# Side-chain substitutions in a minibinder against a MarR family regulator

The target is a MarR family transcriptional regulator from Pseudomonadota.

Target sequence: MPDPQPTLGFVLNDVARFLRRRFEQNARASGLELTRAQWQALAWLSRGEGLQQNQLADQLEVEPITLARLLDRLQAQGLIERRRHPTDRRAWQLFLTPAAHPIVARMHEIGDRTRQEALAGLGDEERAVLLRSLSLMRKNLIAACERPPEAVPSEDRDPENTPLRRRA

Starting minibinder: MSEFKKIAKTGLSIVSEVLYYNDDESLEEIIKILKKALKEKKPDPKKVFKDVAKLLKGDTPINRNLRGLLEYFKELYKESQKKEQ

Predicted structure:
Amino acid sequence: MPDPQPTLGFVLNDVARFLRRRFEQNARASGLELTRAQWQALAWLSRGEGLQQNQLADQLEVEPITLARLLDRLQAQGLIERRRHPTDRRAWQLFLTPAAHPIVARMHEIGDRTRQEALAGLGDEERAVLLRSLSLMRKNLIAACERPPEAVPSEDRDPENTPLRRRA
Amino acid sequence: MSEFKKIAKTGLSIVSEVLYYNDDESLEEIIKILKKALKEKKPDPKKVFKDVAKLLKGDTPINRNLRGLLEYFKELYKESQKKEQ
């Protein structure tokens, strides 16, 4: 049964949802009109340009055919290109083109504005602690995902409700 | 905020995100340069652009993308200076 206070996971998901919503509001106000799928793909490529297509599909949690259609559209718009992997000629890497650079810069400006709105009321030390804490959580979860899970009951196990409804 | 500092802030955001996902000593140094420039009362944009460019000379996909962004920021800054005149 849930605690009367919100769990950490619920709060994190809710903050992430409103960060995306506010980013999209600020983007529209600034004339940046990309679909969520488009800016997410561009953001991923800007973090580690040279990603292979399968790596990007995994990171965006989409099926390969869905990603292929998105990439074809981005390439047709002149925002990305595909190049052969330097040491495996059967592999393709994905790169941002110069036409994408202004868009990436705008995405980061809008993102910074959105983050500053979200962080209003927090001082510099609080902001630093927050970022360090979230980064540690990410590191812990990446490591945990690489380990075999223990046979521990999941949040979905509710002796009175699990067979008929997923948590209400 | 000066136009250069707006550009430097955006650049810091971009490089910080790349570094978060990819270990790279040159990117760590670029972050130091940008943070210092943002704290200075009167930073020297030409020196900052030059110092950052030196750290992006390697022929890697990350450096290629970041050099492209650097050239875009240099042009953006040049255009802002014409508008001031």

All structures and binding changes described here are computational predictions, and none has been confirmed by measurement.

## Trial 1: I14V/E17A/L69M/F73Y

I14V/E17A/L69M/F73Y is predicted to compromise binding, so the starting sequence remains the working design. On the binder's first helix, E17 lies against the target's R47 and H108 and forms a salt bridge with R47. Alanine has neither the charge nor the reach to do this. The other substitutions keep their target partners, with M69 adding V104, which makes position 17 the likeliest culprit.

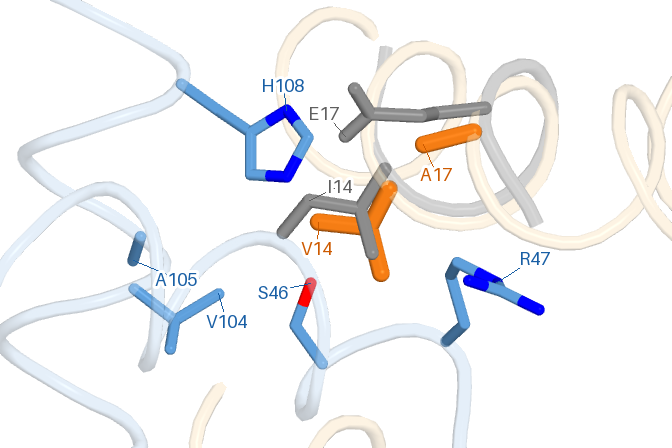
E17A and I14V near the target's R47 and H108, with old side chains gray, new ones orange and target residues blue. In every panel, a dashed line is a polar contact in that particular model; the discussion ignores those that don't recur across predictions.

## Trial 2: Y21L/Y72K

According to the model, Y21L/Y72K sharply decreases binding. Y21 rests on the target's R47, while Y72, on the binder's fourth helix, covers the target's H101, P102 and A105. Losing both broad rings may remove too much surface, but the variant has no reliable placement in which to check this.

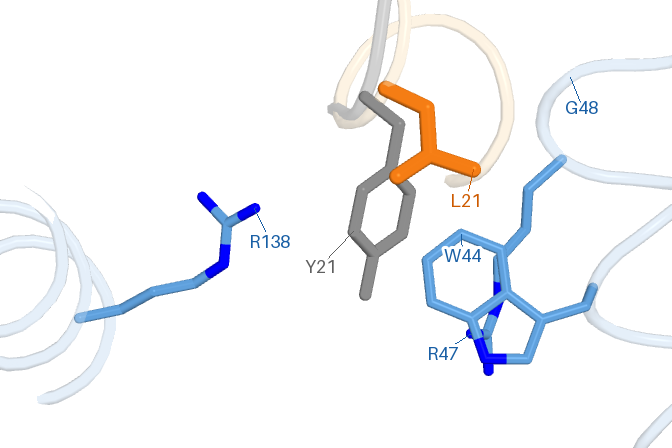
Y21L, laid onto the earlier design's pose, near the target's W44, R47 and G48.

## Trial 3: E17Q/F73H

The predicted effect of E17Q/F73H is detrimental. Uncharged Q17 gives up the salt bridge to the target's R47, and the more polar H73 only grazes the target's A105. Binder K9 also loses its salt bridge to D112, and N22 its hydrogen bond to the R47 backbone. New backbone hydrogen bonds to the target's G48 and H101 apparently fail to compensate.

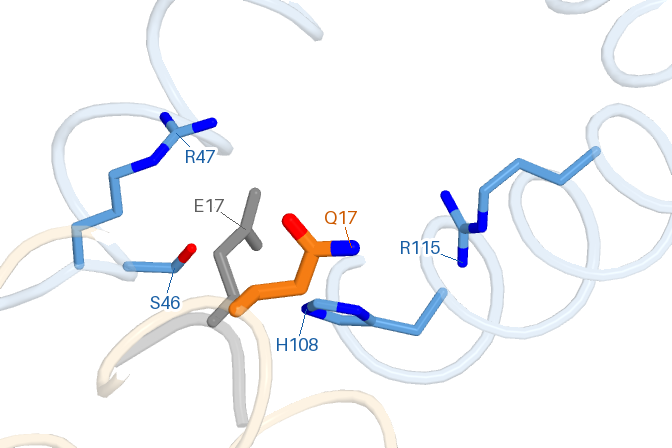
E17Q with the target's R47, H108 and R115.

## Trial 4: I14V/E17Y/Y20M/Y72W

I14V/E17Y/Y20M/Y72W is predicted to weaken binding. The original residues contact the target at H108 (I14 and E17), R47 (E17), R138 (Y20) and the H101 to A105 stretch (Y72). With so much altered and no trustworthy pose, no single substitution can be blamed.

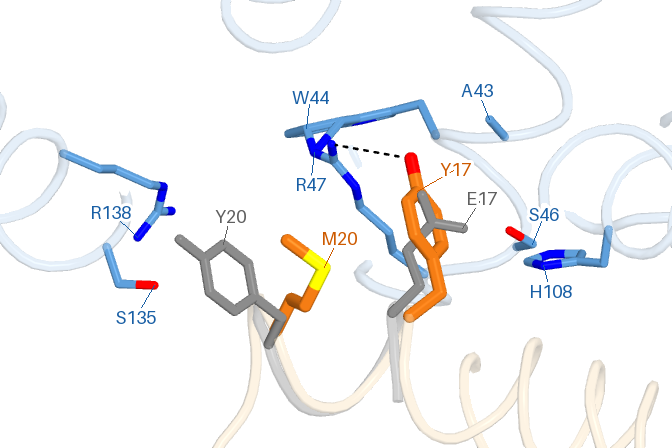
E17Y and Y20M near the target's R47, H108 and R138.

## Trial 5: K9R/L69K

In the model, K9R/L69K decreases binding. Arginine keeps the positive charge at binder position 9, yet the salt bridge to the target's D112 disappears. K69 still lies against the target's H101 and reaches V104, but it brings a charge to a spot that leucine filled with hydrocarbon. Either could account for the loss.

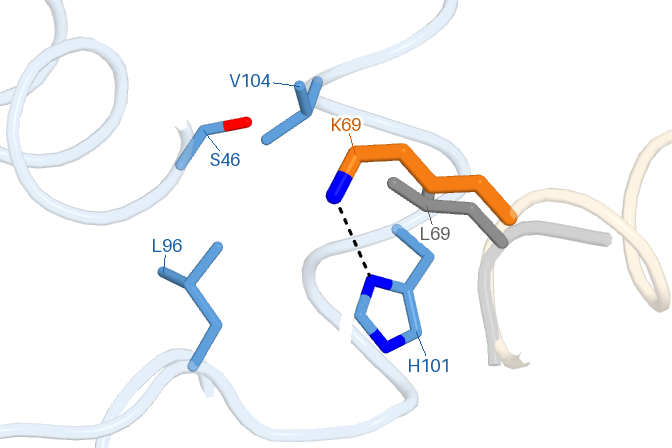
L69K with the target's H101 and V104.

## Trial 6: E17Y/K32S/I62P/L69M

The predicted effect of E17Y/K32S/I62P/L69M is favorable, and this becomes the working design. Y17 trades the salt bridge for a ring that packs against the target's A43, R47 and H108, plus a hydrogen bond to the A43 backbone. M69 extends from the target's H101 to V104 and A105. P62 only brushes the target, and S32 makes no steady contact.

Elsewhere, binder N65 gains a hydrogen bond to the target's S46 backbone, while V18 eases off R47. Positions 17 and 69 probably drive the gain. Both substitutions appeared in earlier losing combinations, so a poor combination need not condemn each member.

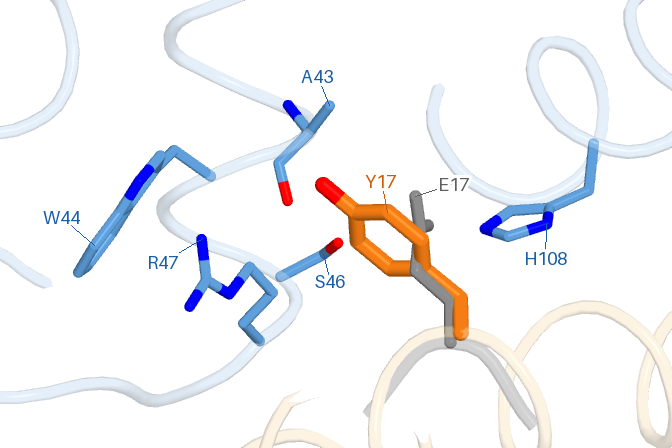
E17Y with the target's A43, R47 and H108.

## Trial 7: I14Y/R64K/N65Q/M69E

I14Y/R64K/N65Q/M69E is predicted to compromise binding severely. No dependable pose emerges, so we can reason only from the old contacts. Glutamate would put a charge where M69 meets the target's nonpolar V104 and A105. The longer glutamine might miss N65's bond to the target's S46, and tyrosine could crowd H108.

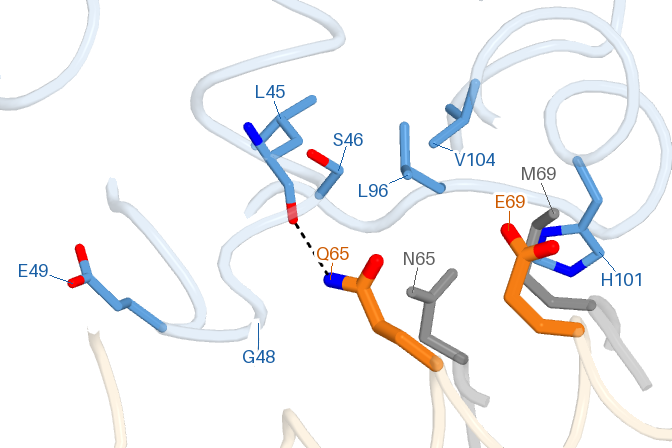
N65Q and M69E near the target's S46, H101 and V104.

## Trial 8: I14V/R64I

According to the model, I14V/R64I greatly decreases binding. V14 still contacts the target's H108, and I64 removes a positive charge from near the target's R83, which ought to help. Binder N65 does lose its hydrogen bond to the S46 backbone, although it gains contact with the target's G48, as Y21 does with W44. These shifts do not explain so large a drop.

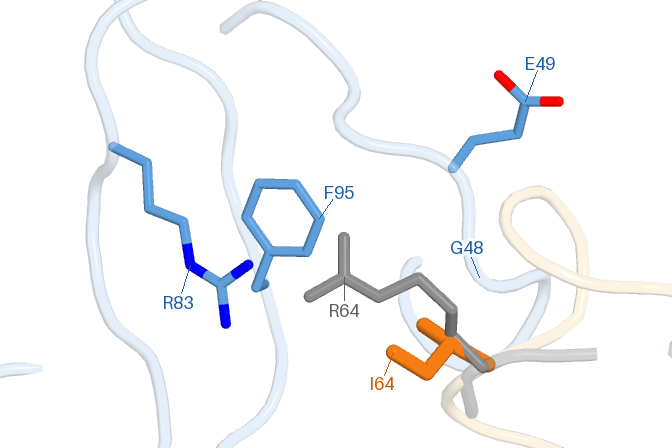
R64I with the target's G48, E49 and R83.

## Trial 9: S13K/Y17F/V18I/G68D

The predicted effect of S13K/Y17F/V18I/G68D is strongly detrimental, and the model cannot place the variant with confidence. Phenylalanine lacks the hydroxyl that Y17 offers to the target's A43 backbone. Lysine replaces a small serine hydrogen-bonded to the target's H108, and aspartate adds bulk where G68's backbone bonds to H101. Any of these could be costly.

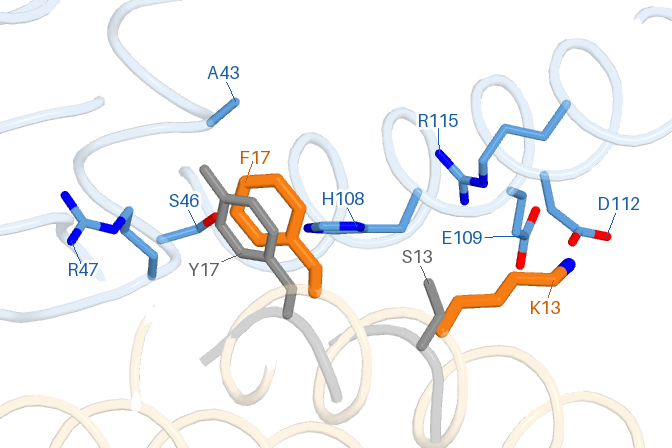
Y17F and S13K near the target's A43, R47 and H108.

## Trial 10: T10A/I14L

T10A/I14L is predicted to weaken binding substantially. T10 fits against the target's A105 and E109, which alanine scarcely reaches, while L14 keeps the contact with H108. Both substitutions remove a beta-branched side chain, so their shapes may matter, though the contacts account only partly for a loss this large.

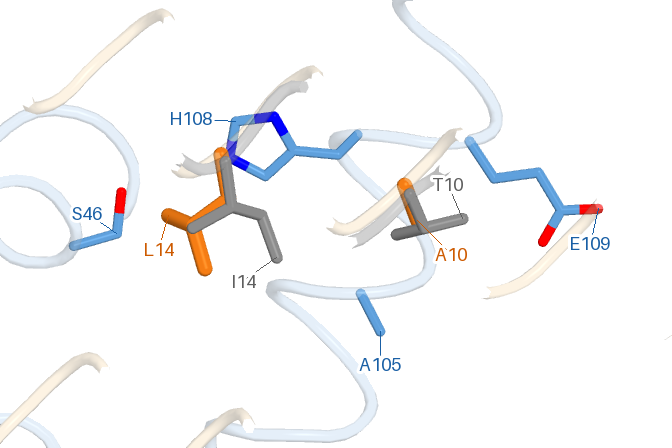
T10A and I14L with the target's A105, H108 and E109.

## Trial 11: S32K/N65T

In the model, S32K/N65T increases binding, and it becomes the working design. T65 stays against the target's S46 but moves its hydrogen bond from the S46 backbone to that of E49, in the adjoining loop. Binder R64 now bonds to the E49 backbone too. The restored K32 has no steady target contact, so a better grip on this loop is the likelier explanation.

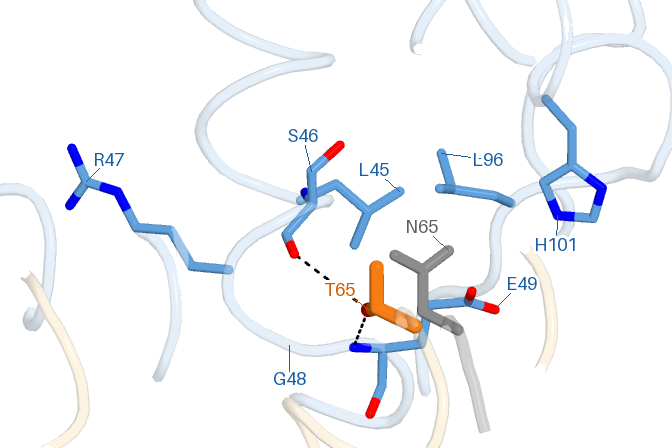
N65T with the target's S46, G48 and E49.

## Trial 12: K9N/F73L

The predicted effect of K9N/F73L is unfavorable. K9 only skims the target's D112 in this working design, and asparagine does the same. Leucine, however, loses F73's contact with the target's A105, and binder P61 and R64 both lose hydrogen bonds to the E49 backbone. These losses seem to outweigh new contacts from binder G68 and Y72.

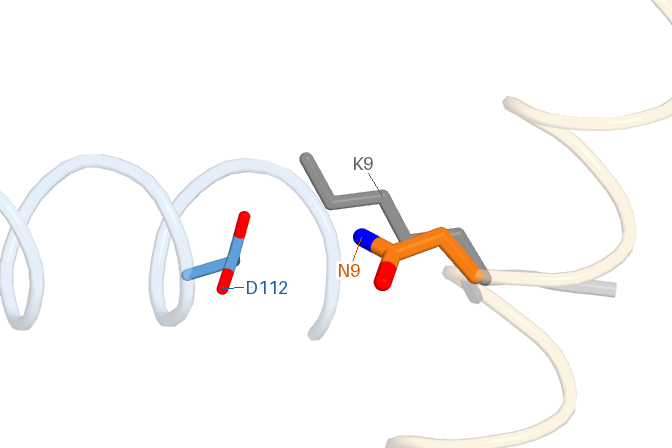
K9N with the target's D112.

## Trial 13: P61F/T65K/G68L/M69H

P61F/T65K/G68L/M69H is predicted to damage binding badly, leaving no credible pose. P61 and T65 nestle against the target's S46 to L51 segment, and G68 sits beside its H101. Enlarging all three could hold the fourth helix away from the target, while histidine makes position 69 more polar.

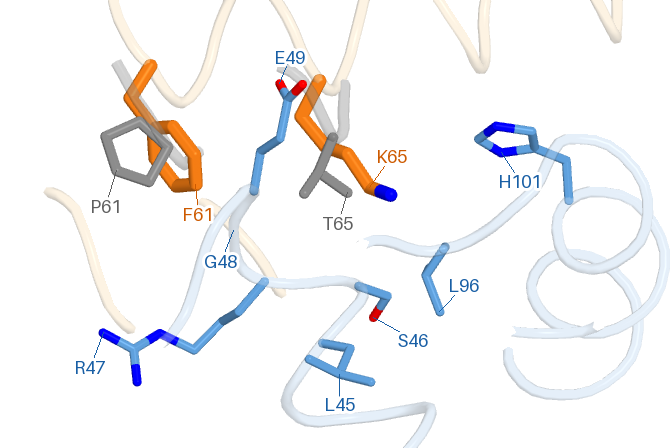
T65K and P61F near the target's S46, G48 and E49.

## Trial 14: K9Y/Y21N/R64K/F73Q

According to the model, K9Y/Y21N/R64K/F73Q markedly decreases binding. Polar amides replace the rings that cover the target's R47 (Y21) and A105 (F73), and lysine may not reproduce R64's bond to the E49 backbone. Lost aromatic packing is a plausible cause, but the pose is too uncertain to tell.

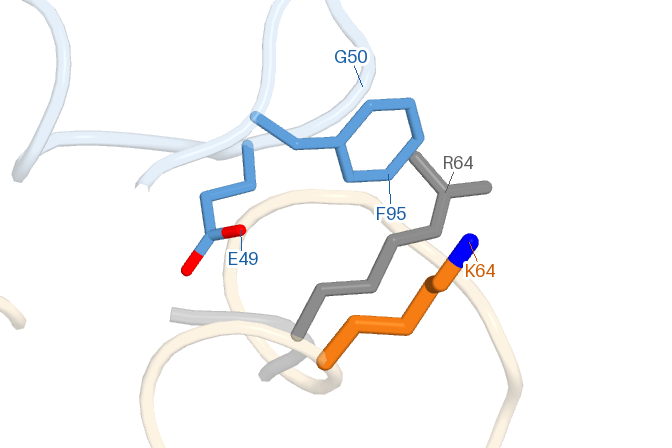
R64K, laid onto the earlier design's pose, near the target's E49, G50 and F95.

## Trial 15: S13F/P62Q

The predicted effect of S13F/P62Q is heavily detrimental. S13 tucks against the target's H108 and hydrogen-bonds to both H108 and R115. Phenylalanine loses these interactions and lies against the target's charged D112 instead. Q62 is as peripheral as the proline was, so the evidence points to position 13 needing a small, polar side chain.

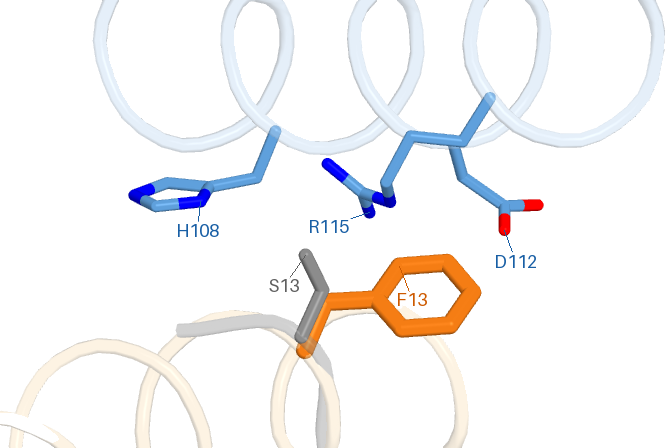
S13F with the target's H108, D112 and R115.

## Trial 16: I14K/Y17D

I14K/Y17D is predicted to compromise binding greatly, with no convincing pose. Both residues pack against the target's H108, and both are replaced by charged ones. Aspartate might seem a partner for the target's R47, but it is shorter than the original glutamate and cannot cover the surface that tyrosine does.

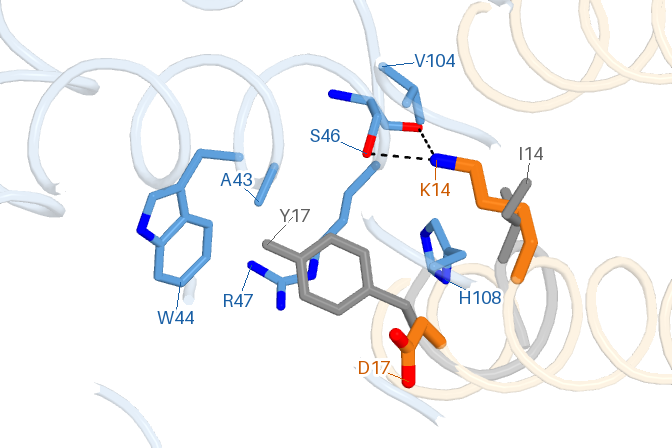
Y17D and I14K near the target's A43, R47 and H108.

## Trial 17: Y20M/M69F

In the model, Y20M/M69F increases binding, and it becomes the working design. F69 keeps the target's H101 and V104 and gives up A105 to reach S46 and L96, suggesting that a ring fills this largely nonpolar site better. M20 still packs against the target's R138, now hydrogen-bonding to it through the binder backbone. Binder R64 exchanges its bond to the target's E49 backbone for a salt bridge with that residue. The shares of the two substitutions cannot be separated.

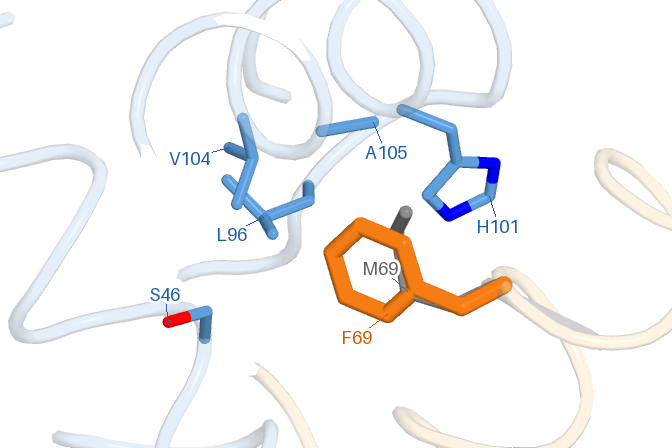
M69F with the target's S46, L96, H101 and V104.

## Trial 18: Y17L/T65D

The predicted effect of Y17L/T65D is a large loss of binding. L17 still touches the target's R47 and H108 but loses both the packing and the hydrogen bond at A43. D65 forfeits threonine's backbone hydrogen bond and sets a negative charge beside the target's E49. Binder P61 and F69 also lose contact with the target's G48 and S46, respectively, consistent with repulsion loosening this region.

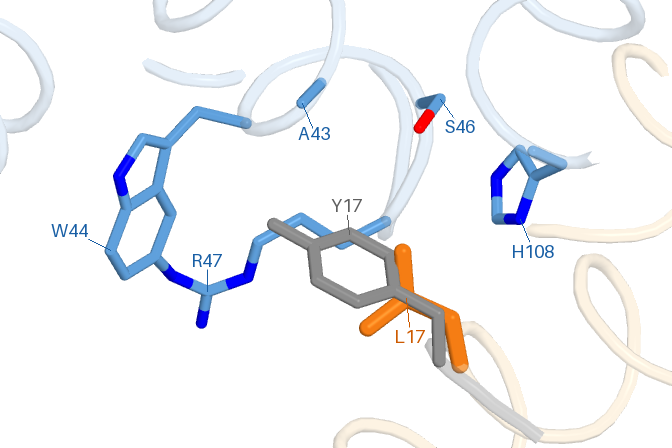
Y17L with the target's A43, R47 and H108.

## What the target wants from a binder

The best design overall comes from trial 17 and differs from the start by E17Y/Y20M/I62P/N65T/L69F. It is predicted to bind far better, with a confidently modelled interface.

Final minibinder: MSEFKKIAKTGLSIVSYVLMYNDDESLEEIIKILKKALKEKKPDPKKVFKDVAKLLKGDTPPNRTLRGFLEYFKELYKESQKKEQ

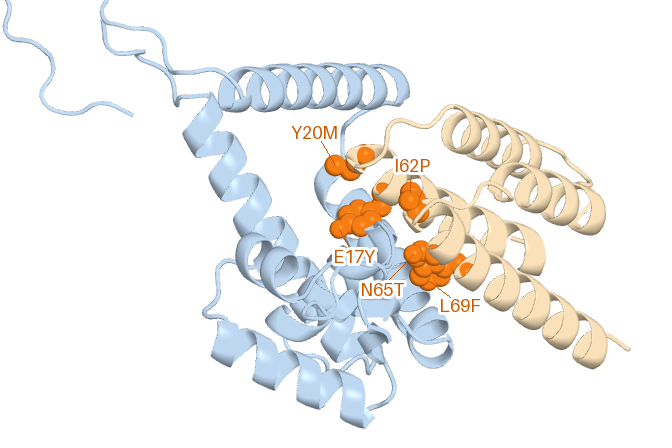
The final complex, with the target pale blue, the binder pale orange and side chains that differ from the start as orange spheres.

On the binder's first helix, the predictions favor tyrosine at 17, spanning the target's R47 and H108 and bonding to the A43 backbone. They favor a small hydrogen-bonding serine at 13, with branched T10 and I14 against the target's A105 to E109 stretch. K9 pairs with the target's D112, M20 meets R138, and Y21 covers W44 and R47.

On the fourth helix, they favor a large hydrophobic residue at 69, with phenylalanine against the target's L96, H101 and V104, and aromatics at 72 and 73 over H101, P102 and A105. The target's loop at G48 and E49 suits compact P61, a neutral hydrogen-bonding T65 and a positive R64.

The predictions disfavor bulk at binder positions 13 and 68, charge at 14, 65 or 69, and loss of the rings at 17, 21, 72 and 73. Every trial combines substitutions, so each of these preferences is an inference.